# Mutations in an antibody Fv modelled against a DUF192 protein

A loop leucine, set between a phenylalanine–proline pair and consecutive lysines, marks the site on this bacterial DUF192 domain-containing protein. All structures and binding effects described here were computed, not measured.

Target: MLLVLFLQLEKIEINNKILYVEIADNDQKRTLGLMFRKYLPDSMGMLFIFDSSGIYPFWMKNTYIPLSIAFIDENYKIIDIFDLEPLDETSIFPLKKFRYALEVNRNWFKRNNIKVGDKVKFLFLK

Starting Fv: VH: EVKLDETGGGLVQPGRPMKLSCVASGFTFSTYGMNWVRQSPEKGLEWVAQIRTEPNDYETYYSDSVKGRFTISRDDSKSSVYLQMNNLRAEDMGIYYCTSLIGFKPYWGQGTLVTVSA VL: DVVMTQTPLSLPVSLGDQASISCRSSQSDLDSDVVKILHWYLQKPGQSPKLLIYKILGRFSGVPDRFSGSGSGTDFTLKISRVEAEDLGVYFCSQYTAYSWTFGGGTKLEIK

Folding the sequences together gives this model.
Amino acid sequence: MLLVLFLQLEKIEINNKILYVEIADNDQKRTLGLMFRKYLPDSMGMLFIFDSSGIYPFWMKNTYIPLSIAFIDENYKIIDIFDLEPLDETSIFPLKKFRYALEVNRNWFKRNNIKVGDKVKFLFLK
Amino acid sequence: EVKLDETGGGLVQPGRPMKLSCVASGFTFSTYGMNWVRQSPEKGLEWVAQIRTEPNDYETYYSDSVKGRFTISRDDSKSSVYLQMNNLRAEDMGIYYCTSLIGFKPYWGQGTLVTVSA
Amino acid sequence: DVVMTQTPLSLPVSLGDQASISCRSSQSDLDSDVVKILHWYLQKPGQSPKLLIYKILGRFSGVPDRFSGSGSGTDFTLKISRVEAEDLGVYFCSQYTAYSWTFGGGTKLEIK
């Protein structure tokens, strides 16, 4: 039997742009991230949710898709954005605490005129 | 191997300009912010300026001692960072290093000497 | 406005001694959004500073094993278990944050 995995996607909005995100809200999902993926549609991303505001390392180990990442504080404000090089095992941290991280295709934030300071609306909350 | 190579130092009279350059290799230059740090016998190590990356609109930050006189810039296509120094003063004399924080580790160039003398 | 204070200014030793160098940040950490990275460097004459160990997320990392770091908050210590000739030079601490980078004044480790 072929198991077809249906993605459980939630909807977020940034700067009037809609993005459909997979949620990584536990240690297993956050560690796996977008590893081993060959393709990410431009309408999709991954939203990492942490139990508390802090600093959590990110890297591109086993990650082939060129990505950008936005770090988001408890007030849903983007505090930093990084471009991530495929397979680069160098860990990165923003130097400000965050509660959420959003991974998207490389340059997606730039193409949608999304900058540090912009607010993210989590449309899936309640 | 991360390598940072500063050039452009030398002797300059007070009040005159000078531009420093730093060429980087061994890492994805466009991913990381860049800094200039200087060192003198009297003041030791002093951070001078920082420039962020394209996703952060190349935002710049300066120490109070150089604001309004120095301008940091970068050219990602040439893997280079620059420091335009205007109205140089005796207290600006020292060895200027370019640095990058890669994986939370700072990497340093060899430095270029700036001598400010009448 | 952060000041990093190192003590002692000069530390004469004999080869094989233990050595201990302190670094104090003037800022108690009241800014909950800003993360601090502490670095320890050794600089030899005519060379750029070389990173020895650093602290991020409550953990010290670096090489070689003869160097160890301790402390938290505003007070930090670098220890050298057995001083060798290649360990001589000037030691610096620094604190790196999102908007600033501040260095200590240095500690010269020299033969007595």

Heavy- and light-chain residues carry the prefixes H: and L:, target residues have none, and numbering is sequential along each chain. Initially, the light chain gathered around Leu95, while CDR-H2 reached Asp80, Ile81 and Lys110. Each trial was compared with the baseline, the best design up to that point.

## 1. H:Thr28Arg, H:Thr31Tyr and L:Ala98Glu

Predicted affinity was far lower with these mutations. In CDR-H1, H:Thr28 had grazed Glu85, and H:Thr31 had grazed Phe82 and Asp83. In CDR-L3, L:Ala98 had rested against Leu95 and Lys96. The enlarged side chains could not be assessed individually because the variant had no reliable binding pose.

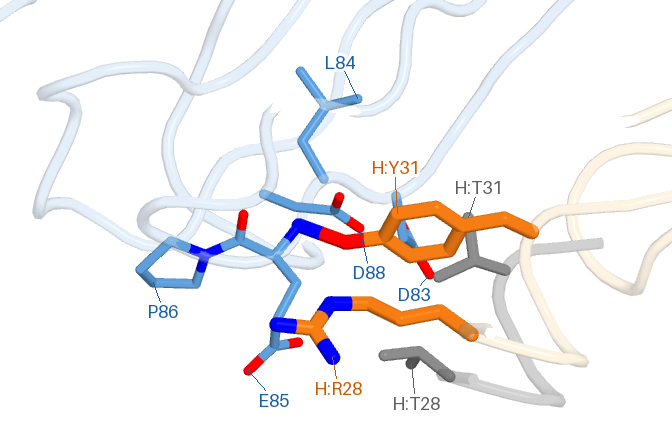
H:Thr31Tyr and H:Thr28Arg near Asp83, Glu85 and Asp88, with old side chains gray, new ones orange and target residues blue. Dashes in these pictures mark polar contacts in a single prediction; a bond that most other predictions lack is treated as absent in the text.

## 2. L:Asp33Met and L:Trp101Gln

The modelled interface deteriorated sharply, leaving the pose uncertain. L:Asp33 in CDR-L1 had shared a backbone hydrogen bond with Lys97, whereas L:Trp101 in CDR-L3 had no consistent target contact. Methionine can make the same backbone bond, so lost charge or altered loop support may have been responsible.

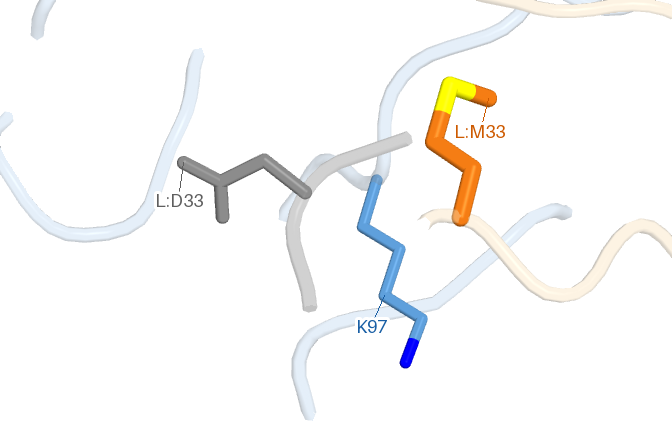
L:Asp33Met beside Lys97, overlaid on the baseline pose.

## 3. H:Glu54Asp, L:Ile37Leu and L:Thr97Val

This combination raised predicted affinity and became the baseline. In CDR-H2, the shorter H:Asp54 kept the salt bridge to Lys110, although it lay near the like-charged Asp83. L:Leu37 in CDR-L1 preserved hydrophobic packing on Leu95, while L:Val97 in CDR-L3 lost threonine's marginal contact with that residue.

Elsewhere, H:Thr28 gained a hydrogen bond to Asp88, H:Asn56 lost its bond to Asp80, and L:Tyr99 disengaged from Lys96. These mixed changes did not identify a source for the gain.

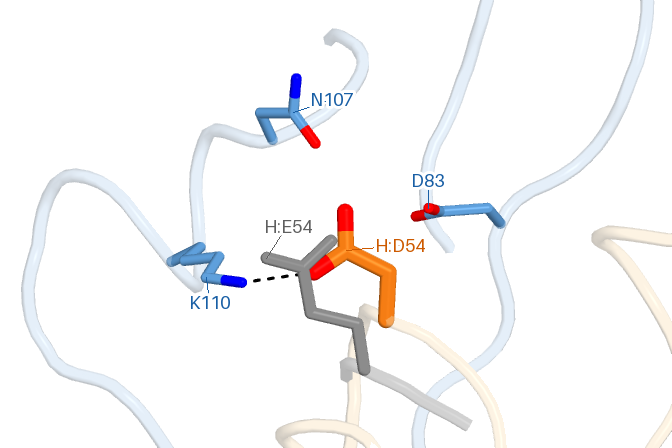
H:Glu54Asp with Asp83, Asn107 and Lys110.

## 4. H:Thr31Tyr and H:Asn56Ser

A large fall in predicted affinity followed. H:Thr31 had only brushed Phe82, Asp83 and Ile92, while H:Asn56 in CDR-H2 had hydrogen-bonded to the Ile81 backbone. Serine might be too short for that bond, but without a dependable pose neither mutation could be singled out.

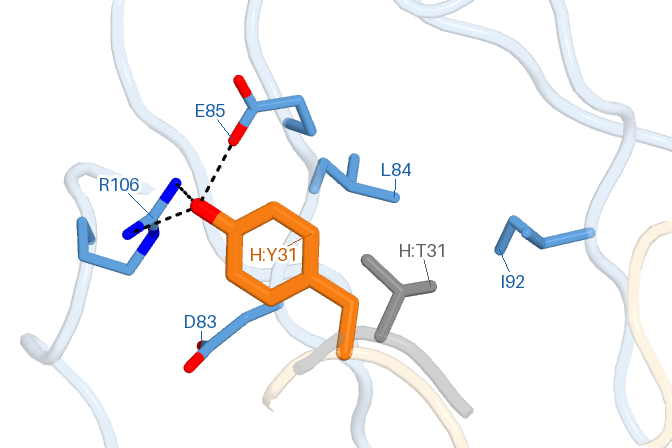
H:Thr31Tyr near Asp83, Leu84, Glu85 and Ile92.

## 5. H:Thr28Arg, H:Thr31Tyr and L:Asp33Met

Together, these made the modelled interface much worse, and its geometry was unresolved. H:Thr28 had lain against Glu85 and hydrogen-bonded to Asp88, beside the loosely engaged H:Thr31. L:Asp33 had contacted Lys96 and the Lys97 backbone. Disturbing both CDR-H1 and CDR-L1 may have been too much to accommodate.

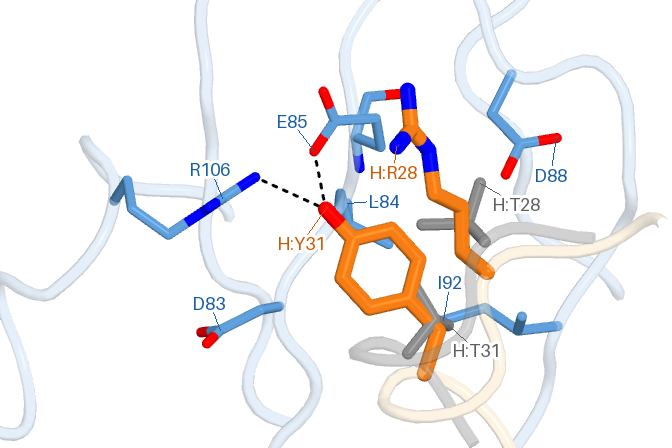
H:Thr31Tyr and H:Thr28Arg near Glu85, Asp88 and Ile92.

## 6. H:Thr31Tyr and L:Ala98Glu

Predicted affinity was higher, and both mutations were carried forward. Where threonine had scarcely reached the target, H:Tyr31 packed against Leu84, Glu85, Asp88 and Ile92 and hydrogen-bonded to Asp88 and the Glu85 backbone. A ring bearing a hydroxyl plausibly suited this partly hydrophobic, partly acidic patch. Position L:98 had no persistent contact before or after.

H:Asp54 added a bond from its backbone to Lys110, and L:Asp33 and L:Val34 settled against Lys97 and Lys96, respectively. Packing was lost between H:Thr28 and Glu85, H:Tyr32 and Ile92, and L:Val35 and Lys96. Tyrosine offered the likelier explanation for the gain, but trials 1, 4 and 5 suggested that its value depended on the surrounding sequence.

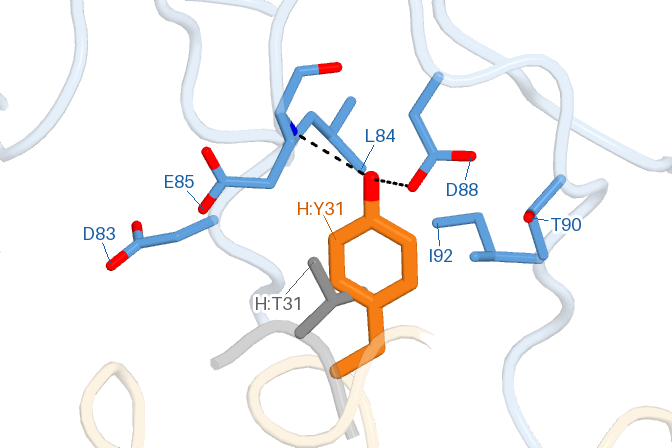
H:Thr31Tyr with Leu84, Glu85, Asp88 and Ile92.

## 7. H:Tyr31Arg and L:Glu98Leu

The modelled interface deteriorated greatly. H:Arg31 formed a salt bridge with Asp88 but gave up tyrosine's broad packing and its bond to the Glu85 backbone. L:Leu98 gained contact with Lys96, while H:Thr28 lost its bond to Asp88 and H:Phe104 lost contact with Ile55. Charge pairing apparently could not replace the ring's fit, although the light-chain mutation may also have contributed.

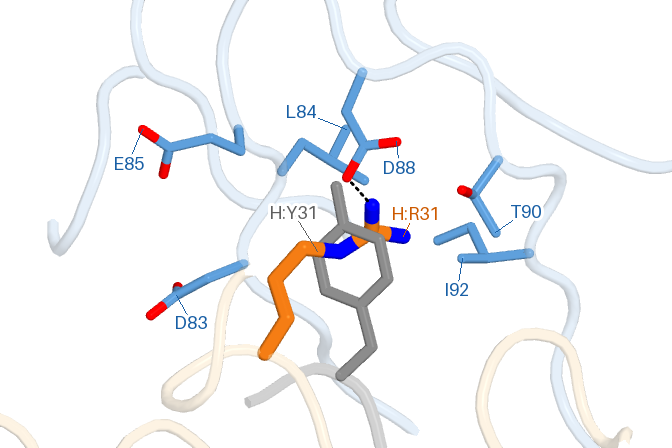
H:Tyr31Arg with Leu84, Glu85, Asp88 and Ile92.

## 8. L:Val35Ile and L:Leu37Tyr

These CDR-L1 mutations left predicted affinity far lower, with no trustworthy pose. Both original residues had packed against Leu95, and L:Val35 had also met Ile55 and shared a backbone hydrogen bond with Leu95. Larger side chains may have crowded this hydrophobic cluster.

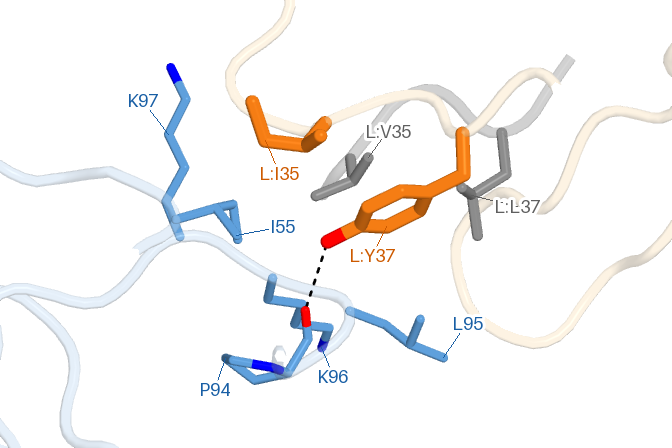
L:Val35Ile and L:Leu37Tyr around Ile55, Leu95 and Lys96.

## 9. H:Ser30His and L:Leu57Ser

The modelled interface improved, giving a new baseline. In CDR-H1, serine had only skimmed Glu85, whereas H:His30 lay against it and formed a hydrogen bond. The longer, polar imidazole seemed well matched to this carboxylate. Position L:57 in CDR-L2 made no lasting contact with either side chain, though an indirect contribution could not be excluded.

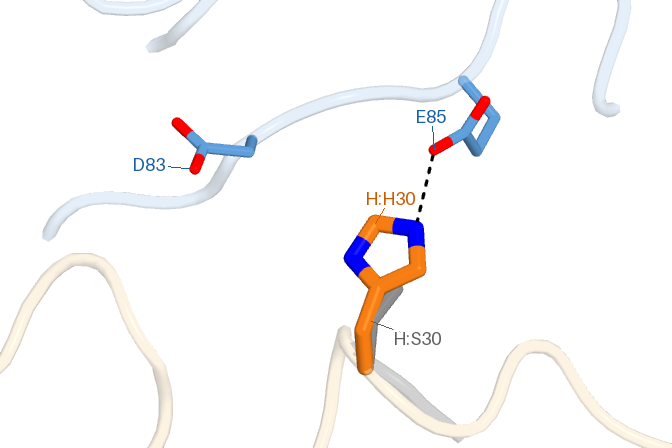
H:Ser30His with Asp83 and Glu85.

## 10. H:Tyr31Arg, L:Ser32Thr and L:Val34Glu

Predicted affinity dropped steeply, and the variant could not be placed with confidence. The mutations removed the tyrosine spanning Leu84, Asp88 and Ile92, the valine resting on Lys96, and a serine marginally touching Lys97. Arginine and glutamate offered complementary charges, but lost packing may have mattered more, as suspected in trial 7.

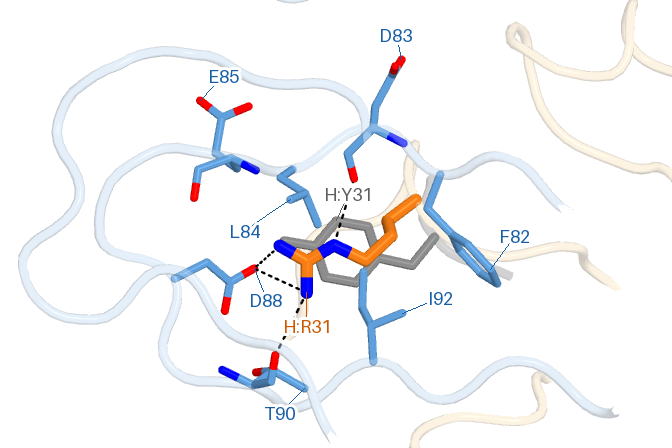
H:Tyr31Arg near Phe82, Leu84, Asp88 and Ile92.

## 11. H:Leu101Phe and H:Gly103Phe

With these CDR-H3 mutations, the modelled interface was much poorer. H:Phe103 packed against Thr90, Ser91 and Phe93, where glycine had just grazed Phe93. However, H:Phe101 did not maintain leucine's contact with Leu95. That loss, or reduced loop flexibility without glycine, may have outweighed the added aromatic surface.

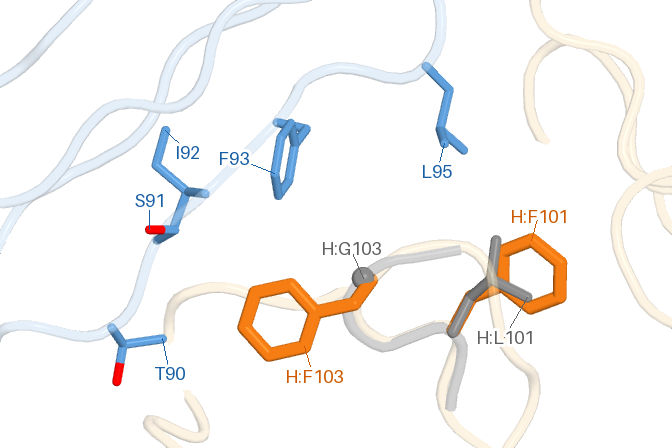
H:Gly103Phe and H:Leu101Phe near Thr90, Ser91, Phe93 and Leu95.

## 12. H:Tyr32Trp and H:Asp57Leu

Predicted affinity was essentially unchanged, so the baseline was kept. In CDR-H1, H:Trp32 packed against Ile92, which tyrosine had only brushed. In CDR-H2, H:Leu57 exchanged a salt bridge with Lys115 for a glancing contact, while H:Asn56 regained its bond to Asp80. The gains and loss may have cancelled.

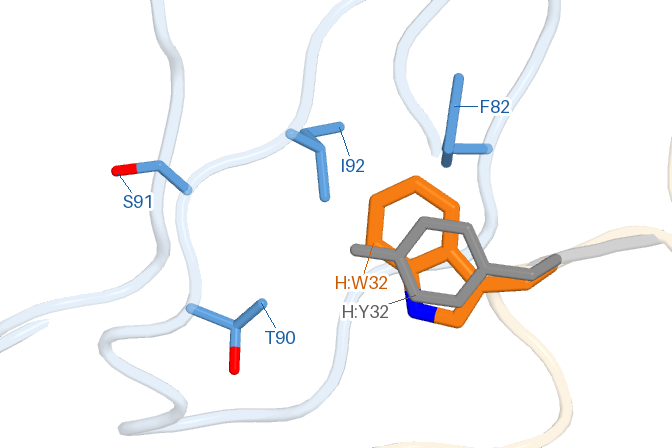
H:Tyr32Trp with Phe82, Thr90, Ser91 and Ile92.

## 13. H:Asp54Gly, H:Asp57Tyr and L:Tyr96Met

This set lowered predicted affinity. H:Gly54 escaped the like charge of Asp83 but lost both the salt bridge and the hydrogen bond to Lys110. H:Tyr57 lay against Lys115 without pairing with its charge, and L:Met96 in CDR-L3 added only a faint contact with Leu95. Removing the acidic partners of both lysines was a plausible cause.

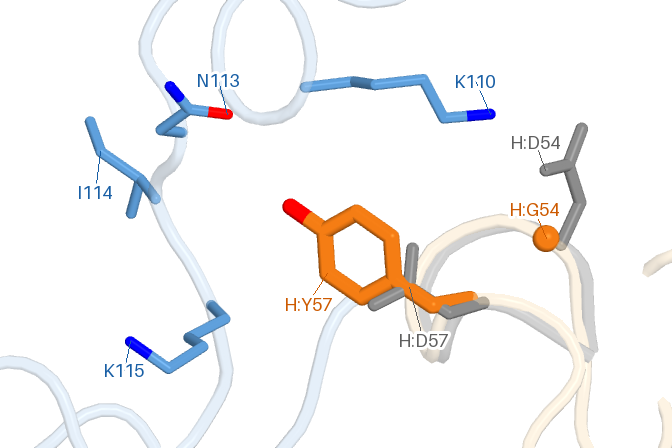
H:Asp57Tyr and H:Asp54Gly with Lys110 and Lys115.

## 14. H:Thr28Arg, H:Pro55Ala and L:Asp33Thr

The modelled interface deteriorated. H:Arg28 replaced a hydrogen bond to Asp88 with a salt bridge and packed against Glu85 and Asp88, but H:Tyr31 lost its packing on Asp88. In CDR-H2, H:Ala55 kept proline's contacts with Ile81 and Phe82 but not Asp83. L:Thr33 retained the backbone bond to Lys97 without the packing.

H:Arg52 paired with Asp80, H:Asn56 bonded to the Ile81 backbone and L:Ser32 bonded to Lys97. However, L:Val34 left Lys96 and L:Val35 lost its backbone bond to Leu95. The new polar contacts apparently did not compensate for the looser fit.

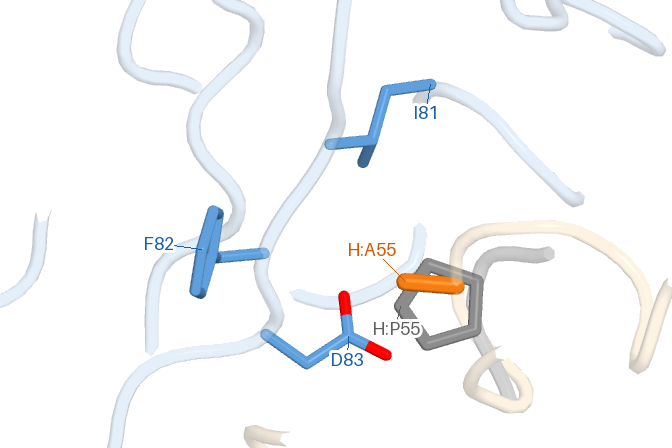
H:Pro55Ala with Ile81, Phe82 and Asp83.

## 15. H:Tyr31Phe and L:Asp33Tyr

Predicted affinity was much lower, and no convincing pose emerged. Phenylalanine lacked the hydroxyl available for bonding to Asp88 and the Glu85 backbone, while L:Tyr33 put a bulky, neutral ring where aspartate had met Lys97. Either change could have been responsible.

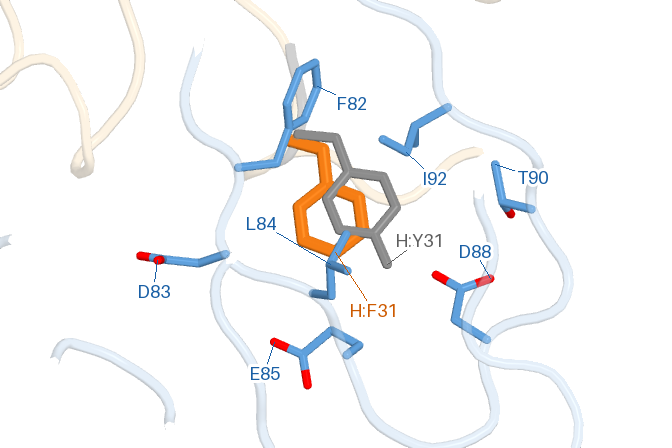
H:Tyr31Phe near Leu84, Glu85, Asp88 and Ile92, overlaid on the baseline pose.

## Final design and target preferences

The best design came from trial 9. It combined H:Ser30His, H:Thr31Tyr, H:Glu54Asp, L:Ile37Leu, L:Leu57Ser, L:Thr97Val and L:Ala98Glu, and its confidently modelled interface was far better than the starting one.

Final Fv: VH: EVKLDETGGGLVQPGRPMKLSCVASGFTFHYYGMNWVRQSPEKGLEWVAQIRTDPNDYETYYSDSVKGRFTISRDDSKSSVYLQMNNLRAEDMGIYYCTSLIGFKPYWGQGTLVTVSA VL: DVVMTQTPLSLPVSLGDQASISCRSSQSDLDSDVVKLLHWYLQKPGQSPKLLIYKISGRFSGVPDRFSGSGSGTDFTLKISRVEAEDLGVYFCSQYVEYSWTFGGGTKLEIK

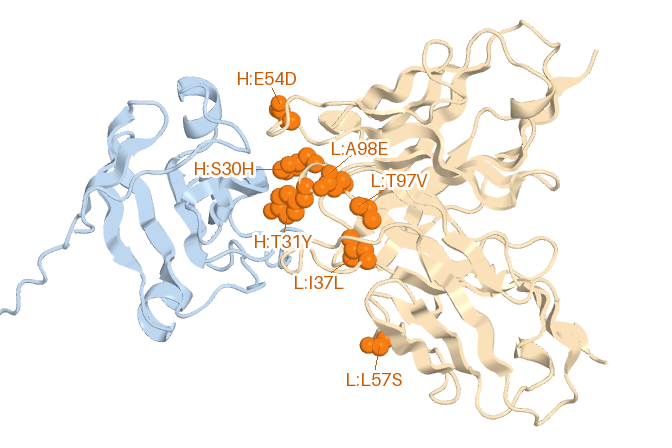
The final complex, with the target pale blue, the binder pale orange and side chains differing from the start as orange spheres.

The predictions favored surrounding Leu95 with modest aliphatic side chains at L:Val35, L:Leu37 and H:Leu101, joined by H:Phe104, which also covered Ile55 and Phe93. At Glu85 and Asp88, they favored hydrogen-bond donors at H:Thr28, H:His30 and H:Tyr31, with the tyrosine ring reaching Leu84 and Ile92. Acidic H:Asp54 and H:Asp57 suited Lys110 and Lys115, H:Pro55 fitted the strand from Ile81 to Asp83, and L:Asp33 and L:Val34 held Lys97 and Lys96.

Because every trial combined mutations, these preferences remained inferences. The predictions argued against adding bulk around Leu95, replacing H:Tyr31 or L:Asp33, removing both CDR-H2 aspartates, or placing arginine at H:28 or H:31 merely to pair with Asp88.